The target is a DUF7674 domain-containing protein, or possibly one domain of it. Its binding site is mostly helical, mixing acidic side chains with aromatic and small polar ones. We start from an 82-residue minibinder that meets it with helices 1 and 3. All structures here are computed, so every effect on binding is a prediction, not a measurement.

Target sequence: MSTPDWFRELLEVSDVLAAEDRARIAAWQGGSGADSDEPPAEEAEDDVPPLTVRLGDLGTVTAERSAELTPEQTRQVFRILEEVMTSGSEYDGTAVATGFFEALLNAWDNGFDLRAVWDDVGPESRAYCLAWNKFGDVESPDWMR

Starting binder: MKELKRLRRKAKFTLKVAKKMAKDDKYDSYFLEYAIEELEEIIEALEEGIENGEDIDISKFKAYENAVYEFSEELYLQMKNN

Modelled complex:
């Protein structure tokens, strides 16, 4: 449950990603320092959303705020995630798939131009997207293959 | 409020996948029937909060979000392994 090194690396790609993750952690804990007038339980210092939830936020931001990422930052995001999908633990790969890539596909369904970044999506990540489309009865366009 | 809408979107997609998997005998029908029932209840609660413009209690929201993502992860694992 600790934050993996690759996830910290992902947050370092862009201040946009890091800021969204911080905002979600604050909301998860009841608003930034809402408990600051009472001593926090030290056992709750790791009170953060599950990894897949945090990845879902980043997938949403990568899609909906794509103009705020440079092409190089976008490539780096997908490179880190492909390494996890290829060589990461089953837990980490599952979190990336169900969190990040599902959020990306949901954004595509809502108008995000997925084709514009598809060249940066690695082969294992692509395989997931195609499989998920098939299960959801979504036709994968030719450029996804 | 944006968090409720994001979770509703994920929950609805997860439910759609669960219902499709439930039609196929190779998947665990007992788990899928349970997941479908729970997801429908969660979606109903989220839609009520969204329609009324009301945030859901943080403890309930955490529980809903954990459940939705756990179902999503299990569905993914069943899809990957079959």
């Amino acid at each position: 449950m600790s934050t993996p090194d690759w996830f910290r690396e992902l947050l370092e790609v862009s201040d946009v990603l890091a800021a969204e993750d911080r905002a979600r952690i604050a909301a998860w804990q009841g608003g930034s320092g809402a408990d600051s007038d009472e001593p926090p339980a030290e056992e709750a210092e790791d009170d953060v959303p599950p990894l897949t939830v945090r990845l879902g936020d980043l997938g949403t931001v990568t899609a909906e705020r794509s103009a705020e990422l440079t092409p190089e930052q976008t490539r780096q995001v997908f490179r880190i995630l492909e390494e996890v999908m290829t060589s990461g633990s089953e837990y980490d790969g599952t979190a990336v798939a169900t969190g990040f890539f599902e959020a990306l596909l949901n954004a595509w369904d809502n108008g995000f131009d997925l084709r514009a970044v598809w060249d940066d999506v690695g082969p294992e990540s692509r395989a997931y997207c195609l499989a998920w489309n098939k299960f959801g009865d979504v036709e994968s366009p030719d450029w996804m293959r | 409020m944006k968090e409720l809408k994001r979770l509703r979107r994920k929950a609805k997609f997860t439910l759609k996948v669960a219902k499709k998997m439930a039609k196929d005998d190779k998947y665990d029908s007992y788990f899928l029937e349970y997941a479908i029932e729970e997801l429908e209840e969660i979606i109903e609660a989220l839609e009520e909060g969204i329609e009324n413009g009301e945030d859901i209690d943080i403890s309930k929201f955490k529980a809903y979000e954990n459940a939705v993502y756990e179902f999503s992860e299990e569905l993914y694992l069943q899809m990957k392994n079959n």

Each round mutates the parent sequence, meaning the best binder so far, and is judged against it.

Problem: What does S72→H do to the interaction with the target?

Solution: It is predicted to loosen it. On binder helix 3, serine hydrogen-bonds to target E102. Histidine keeps that bond and adds packing against target T98, E102 and W132, but binder K10 stops packing on E102. The ring may be crowding a spot suited to a small residue.

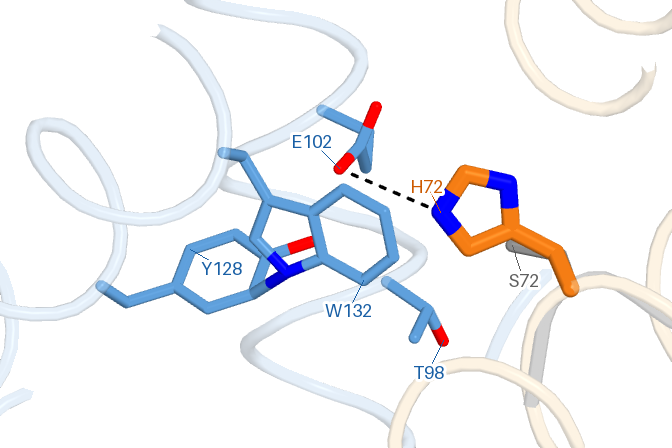
S72→H beside target T98, E102 and W132, with the old side chain gray, the new one orange and target residues blue. These views use one predicted model apiece and draw its polar contacts as dashes; some don't hold up in repeat predictions, and the text doesn't count them.

Problem: Is L77→N affinity-enhancing, affinity-reducing or neutral?

Solution: Neutral, by prediction. The helix 3 leucine rests against target E90, while asparagine finds no steady partner. Binder K80 picks up a salt bridge to E90, which may compensate.

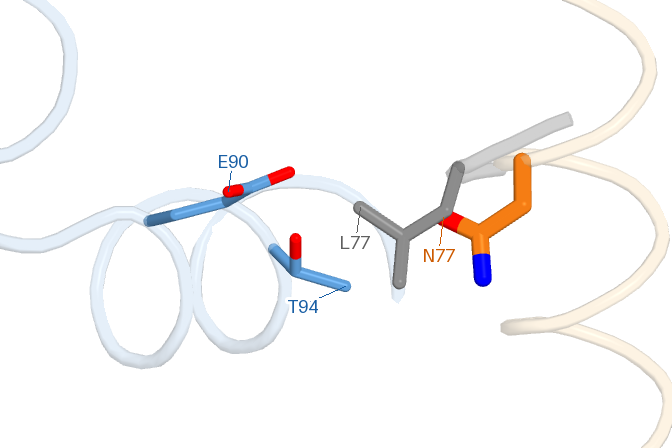
L77→N near target E90 and T94.

Problem: What's the call on Y69→R: keep, cut or indifferent?

Solution: Keep; predicted binding improves greatly, and this becomes the parent sequence. Tyrosine on helix 3 lies against target T52 and V53, whereas arginine lies against P50 and T52. It forms no salt bridge, so the contacts leave the size of the gain unexplained, though a flexible, positive side chain plausibly suits this acidic target.

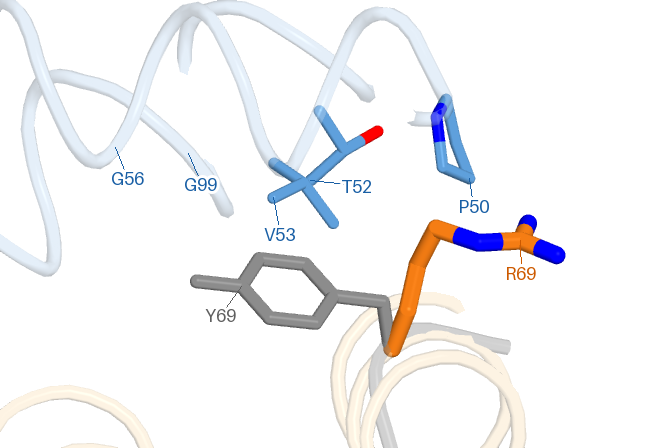
Y69→R with target P50, T52 and V53.

Problem: How does R69→F affect the interaction?

Solution: The modelled interaction weakens. Phenylalanine gives up target P50 and returns to T52 and V53, as tyrosine had it. Both aromatics trail arginine, suggesting that reach or charge matters more here than a ring.

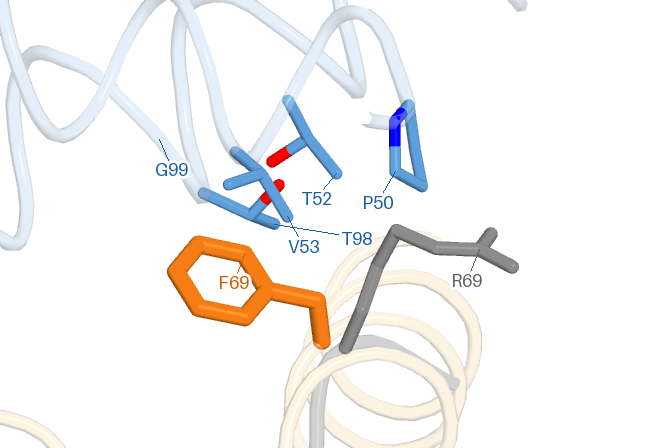
R69→F with target P50, T52 and V53.

Problem: Does R6→K + K20→Y + Y27→R enhance affinity, reduce it or leave it alone?

Solution: It sharply reduces predicted affinity. On helix 1, K6 keeps the salt bridges to target E20 and D57 but loses packing on T60. Y20 touches target G136 and D137, yet cannot replace lysine's salt bridge to D137. Loop residue 27 still packs against target F135. The lost charge pair is a suspect, but no mutation is tested alone.

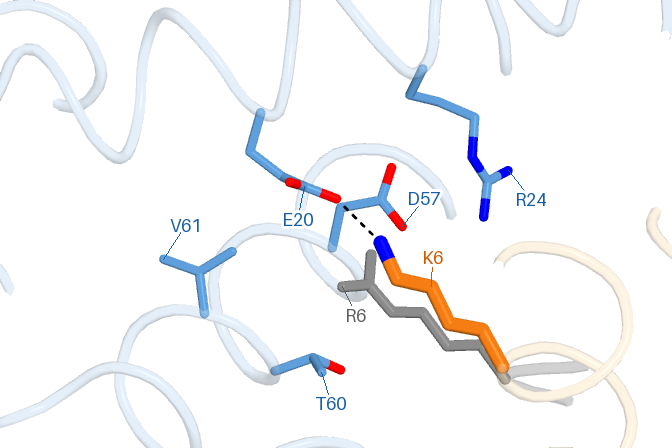
R6→K among target E20, R24, D57 and T60.

Problem: Keep, cut or indifferent on K80→R?

Solution: Indifferent; computed binding is flat. Lysine on helix 3 only grazes target E90, and arginine makes a salt bridge with it. Exposed charge pairs often earn little, because water competes for both partners.

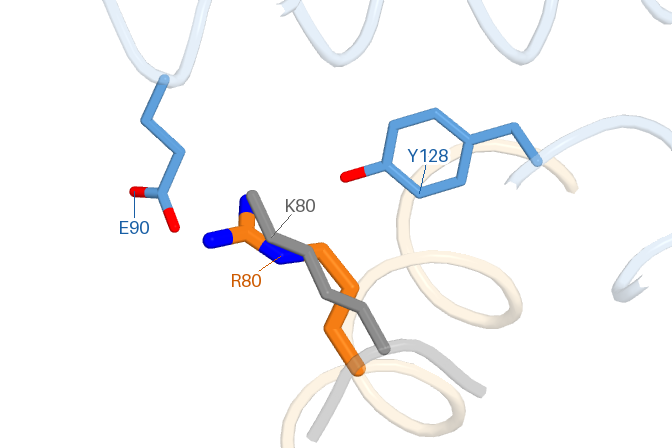
K80→R near target E90 and Y128.

Problem: What does V17→T + E73→G + L75→V do to the interaction?

Solution: It loosens it greatly in the prediction. On helix 1, T17 keeps target F135 but loses valine's contact with W132. On helix 3, G73 drops the hydrogen bond to target T52 and most packing on T94 and T98, while V75 loses a faint touch on W132. Glycine also tends to destabilize helices, though the blame can't be divided.

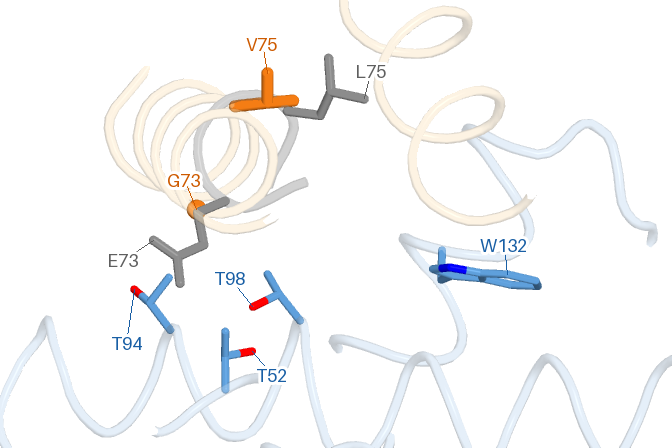
E73→G + L75→V with target T52, T94, T98 and W132.

Problem: How would you classify E65→D + E73→R + L75→K for affinity?

Solution: Strongly affinity-reducing, as computed. In the parent sequence, E65 pairs with target R24 and packs on W28 and V53, E73 hydrogen-bonds to target T52, and L75 brushes target W132. The variant cannot be placed confidently, so its contacts are unknown. Shortening one acid, reversing another and charging a leucine may together be too much for helix 3.

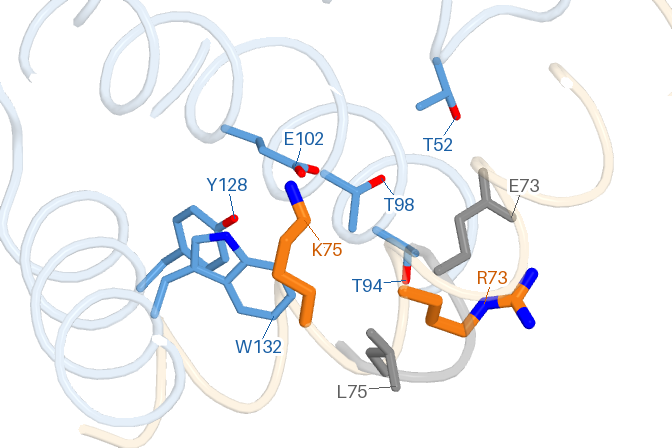
E73→R + L75→K, laid onto the parent sequence's pose, near target T52, T94, T98 and W132.

Problem: Should we keep F13→R, cut it or stay indifferent?

Solution: Keep; expected binding is much stronger, and this is the new parent sequence. Phenylalanine on helix 1 packs against target E102, N106 and W132. Arginine instead lies along target L105 and V138, forms a salt bridge with D109 and hydrogen-bonds to N133. It seems to suit this mixed patch by offering both a greasy stem and a charged tip.

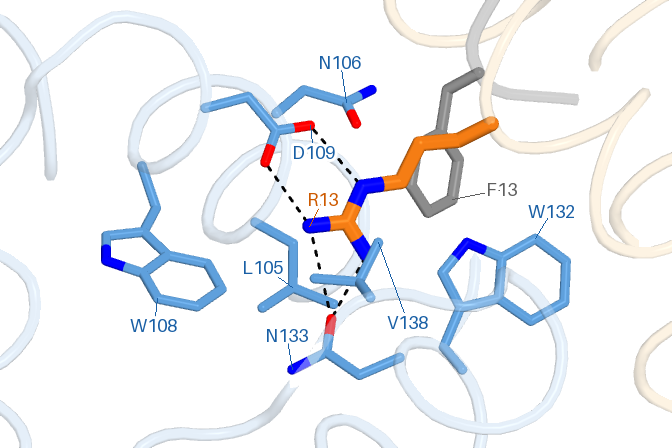
F13→R with target L105, D109, W132, N133 and V138.

Problem: What happens to the interaction with E47→D?

Solution: Nothing notable; the predicted interaction holds. This binder position is on helix 2, where neither acid makes steady contact with the target.

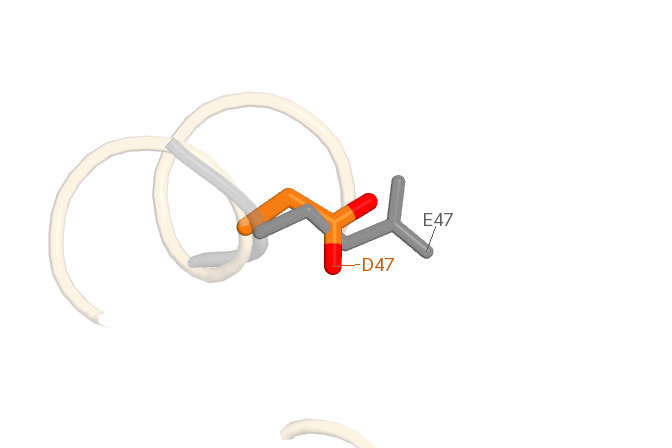
E47→D, with no target residue close enough to draw.

Problem: Is I58→L enhancing, reducing or neutral for affinity?

Solution: Neutral in the model. Isoleucine on helix 3 has no stable target contact, and leucine just skims target A27 and G30, apparently too lightly to matter.

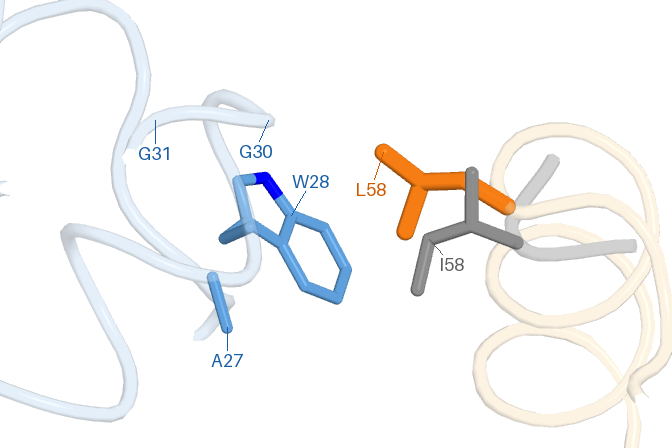
I58→L near target A27, W28 and G30.

Problem: What's the verdict on N66→H: keep, cut or indifferent?

Solution: Cut; predicted binding worsens. Asparagine on helix 3 hardly reaches target W28 and P50, while histidine packs against both, and new salt bridges appear elsewhere. These added contacts don't explain the decline.

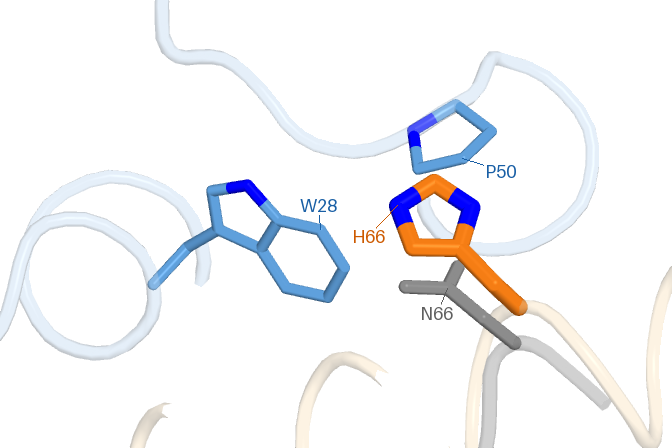
N66→H beside target W28 and P50.

Problem: What does R9→G + L75→F + L77→I do to the interaction?

Solution: It is expected to loosen it badly. On helix 1, R9 hydrogen-bonds to the backbone of target N106 and packs on N110, whereas glycine only grazes N106. On helix 3, F75 retains little of leucine's packing on target W132, and I77 loses target E90. All three contacts thin out, so no single culprit emerges.

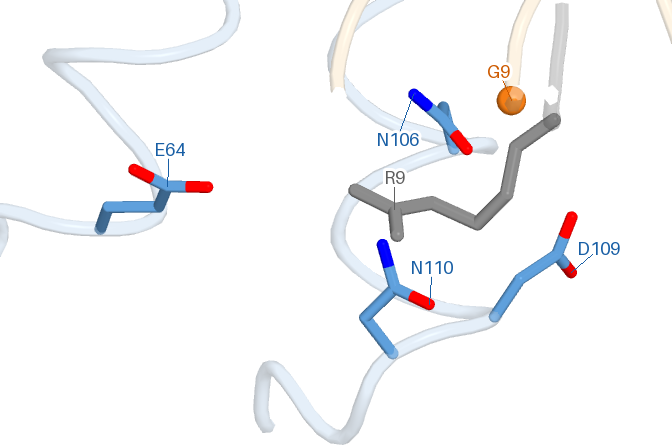
R9→G near target N106, D109 and N110.

Problem: Where does R6→E + R9→N + E73→A fall: affinity-enhancing, affinity-reducing or neutral?

Solution: Affinity-reducing, by prediction. Binder position 6 trades a salt bridge with target E64 for a like charge beside it. N9 scarcely reaches target N106 and N110, and A73 loses the hydrogen bond to target T52. Repulsion and shorter reach may both contribute.

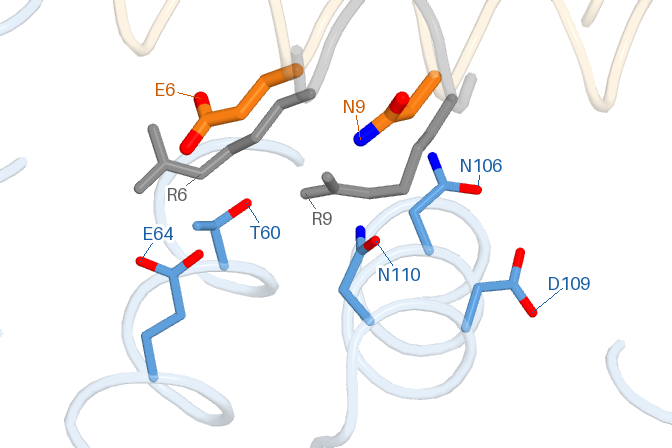
R6→E + R9→N with target T60, E64, N106 and N110.

Problem: Keep, cut or indifferent on R13→A?

Solution: Cut; modelled binding weakens. Alanine only brushes target E102 and N106, giving up arginine's bonds to D109 and N133 and its packing on L105 and V138. This suggests that arginine's earlier gain involves its own contacts, beyond simply removing phenylalanine.

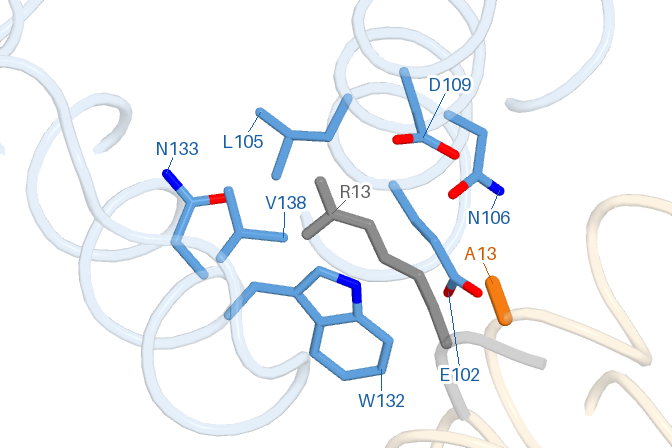
R13→A with target L105, D109, N133 and V138.

Problem: How does E73→V + L75→Y + L77→Q change the interaction?

Solution: It is predicted to weaken it greatly. V73 still packs on target T94 but cannot hydrogen-bond to T52, and Q77 loses target E90. Y75 expands from target W132 to Y128, F135 and the backbone of A131, while binder Y76 and M79 each lose a packing partner. The larger ring may displace its neighbors, though it isn't tested alone.

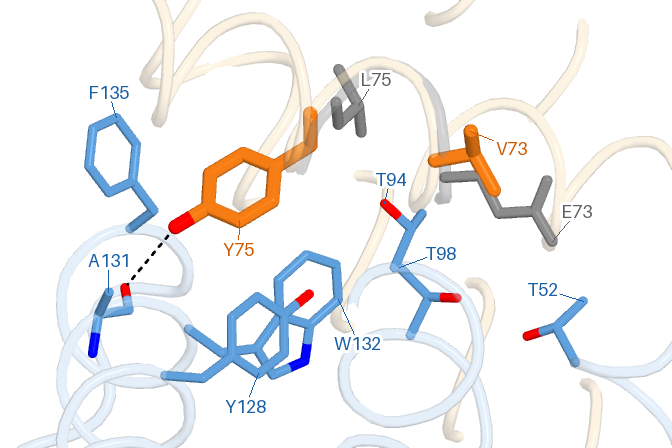
L75→Y + E73→V with target T52, T94, Y128, W132 and F135.

Problem: Does V17→H enhance affinity, reduce it or neither?

Solution: It reduces computed affinity. Histidine keeps valine's packing on target W132 and F135 and adds G136, but nearby binder R13 loses its hydrogen bond to target N133. A bulky polar ring may fit poorly against these aromatics.

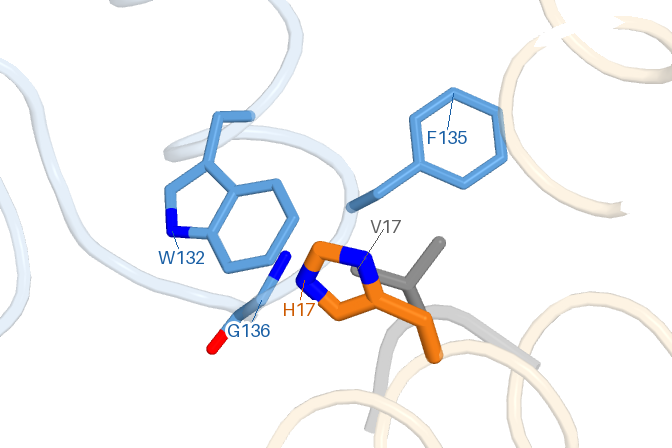
V17→H against target W132, F135 and G136.

Problem: What's the call on S72→Y: keep, cut or indifferent?

Solution: Cut; predicted binding falls steeply. Tyrosine packs on target T98, E102 and W132 and hydrogen-bonds to Y128 and W132, but serine's bond to E102 disappears. Binder K10 also loses its bonds to target T98 and E102. As with histidine, the likely trouble is too much bulk.

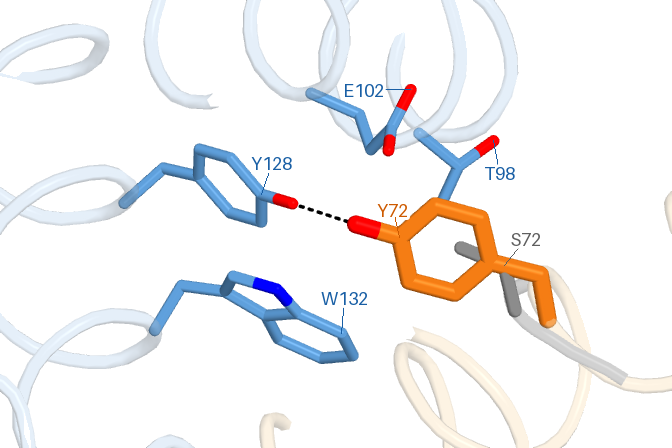
S72→Y among target T98, E102, Y128 and W132.

Problem: What does V17→A + I58→L + N81→H do to the interaction?

Solution: It tightens the predicted interaction, and all three mutations are kept. A17 still packs on target W132 and F135, and binder R13 now reaches W132 too. L58 skims target A27, W28 and G30. On helix 3, H81 turns asparagine's faint contact with target E90 into a hydrogen bond. Since I58→L alone is neutral, the other two are likelier contributors, but neither is isolated.

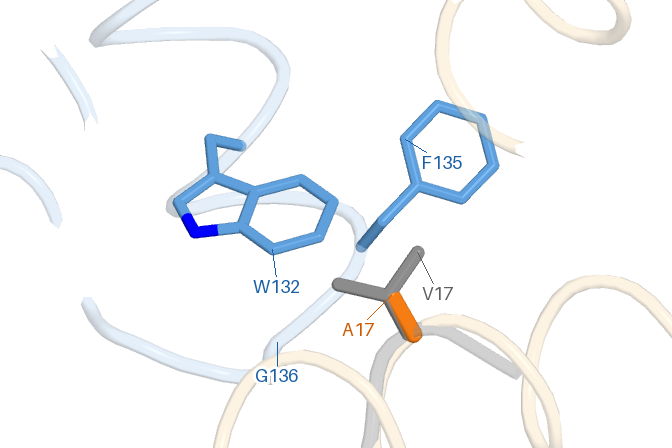
V17→A against target W132, F135 and G136.

That last variant is the best overall, with a confidently modelled interface and far stronger predicted binding than the start. It carries F13→R + V17→A + I58→L + Y69→R + N81→H.

Final binder: MKELKRLRRKAKRTLKAAKKMAKDDKYDSYFLEYAIEELEEIIEALEEGIENGEDIDLSKFKAYENAVREFSEELYLQMKHN

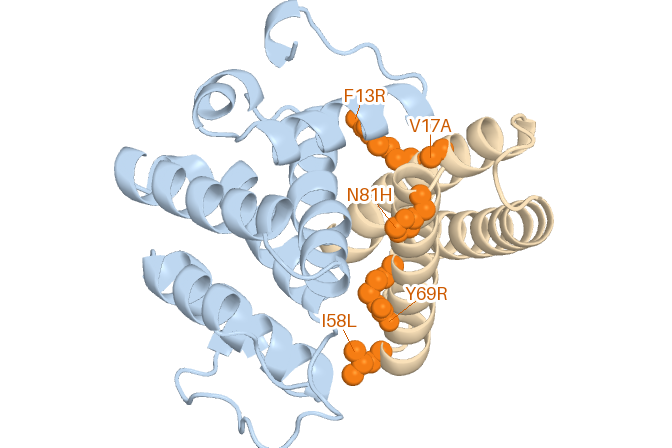
The final complex, with the target pale blue, the binder pale orange and side chains that differ from the start as orange spheres.

So what does this target want? Most clearly, the predictions favor arginine at two binder positions: 13, reaching target D109 and N133, and 69, lying against target P50 and T52. They also favor small side chains around target W132, with serine at binder position 72 and valine or alanine at 17.

The rest of the modelled interface rests on less direct evidence. On helix 1, positive side chains at 6, 10 and 20 pair with target E64, E102 and D137, and R9 engages target N106 and N110. On helix 3, binder E65 pairs with target R24, E73 hydrogen-bonds to target T52, and Y76 packs on target T94, A97, T98 and Y128. Binder M21, L75 and M79 supply hydrophobic cover for the target's W132 and F135 patch.

The predictions discourage aromatics at binder positions 69 and 72 and histidine at 17 or 66. Every variant that replaces R9, E73 or L75 also fares worse, though always alongside other mutations. The swaps tried singly at 47, 58, 77 and 80 matter little. Extra contacts alone are a poor guide here, especially when a larger side chain gains them at its neighbors' expense.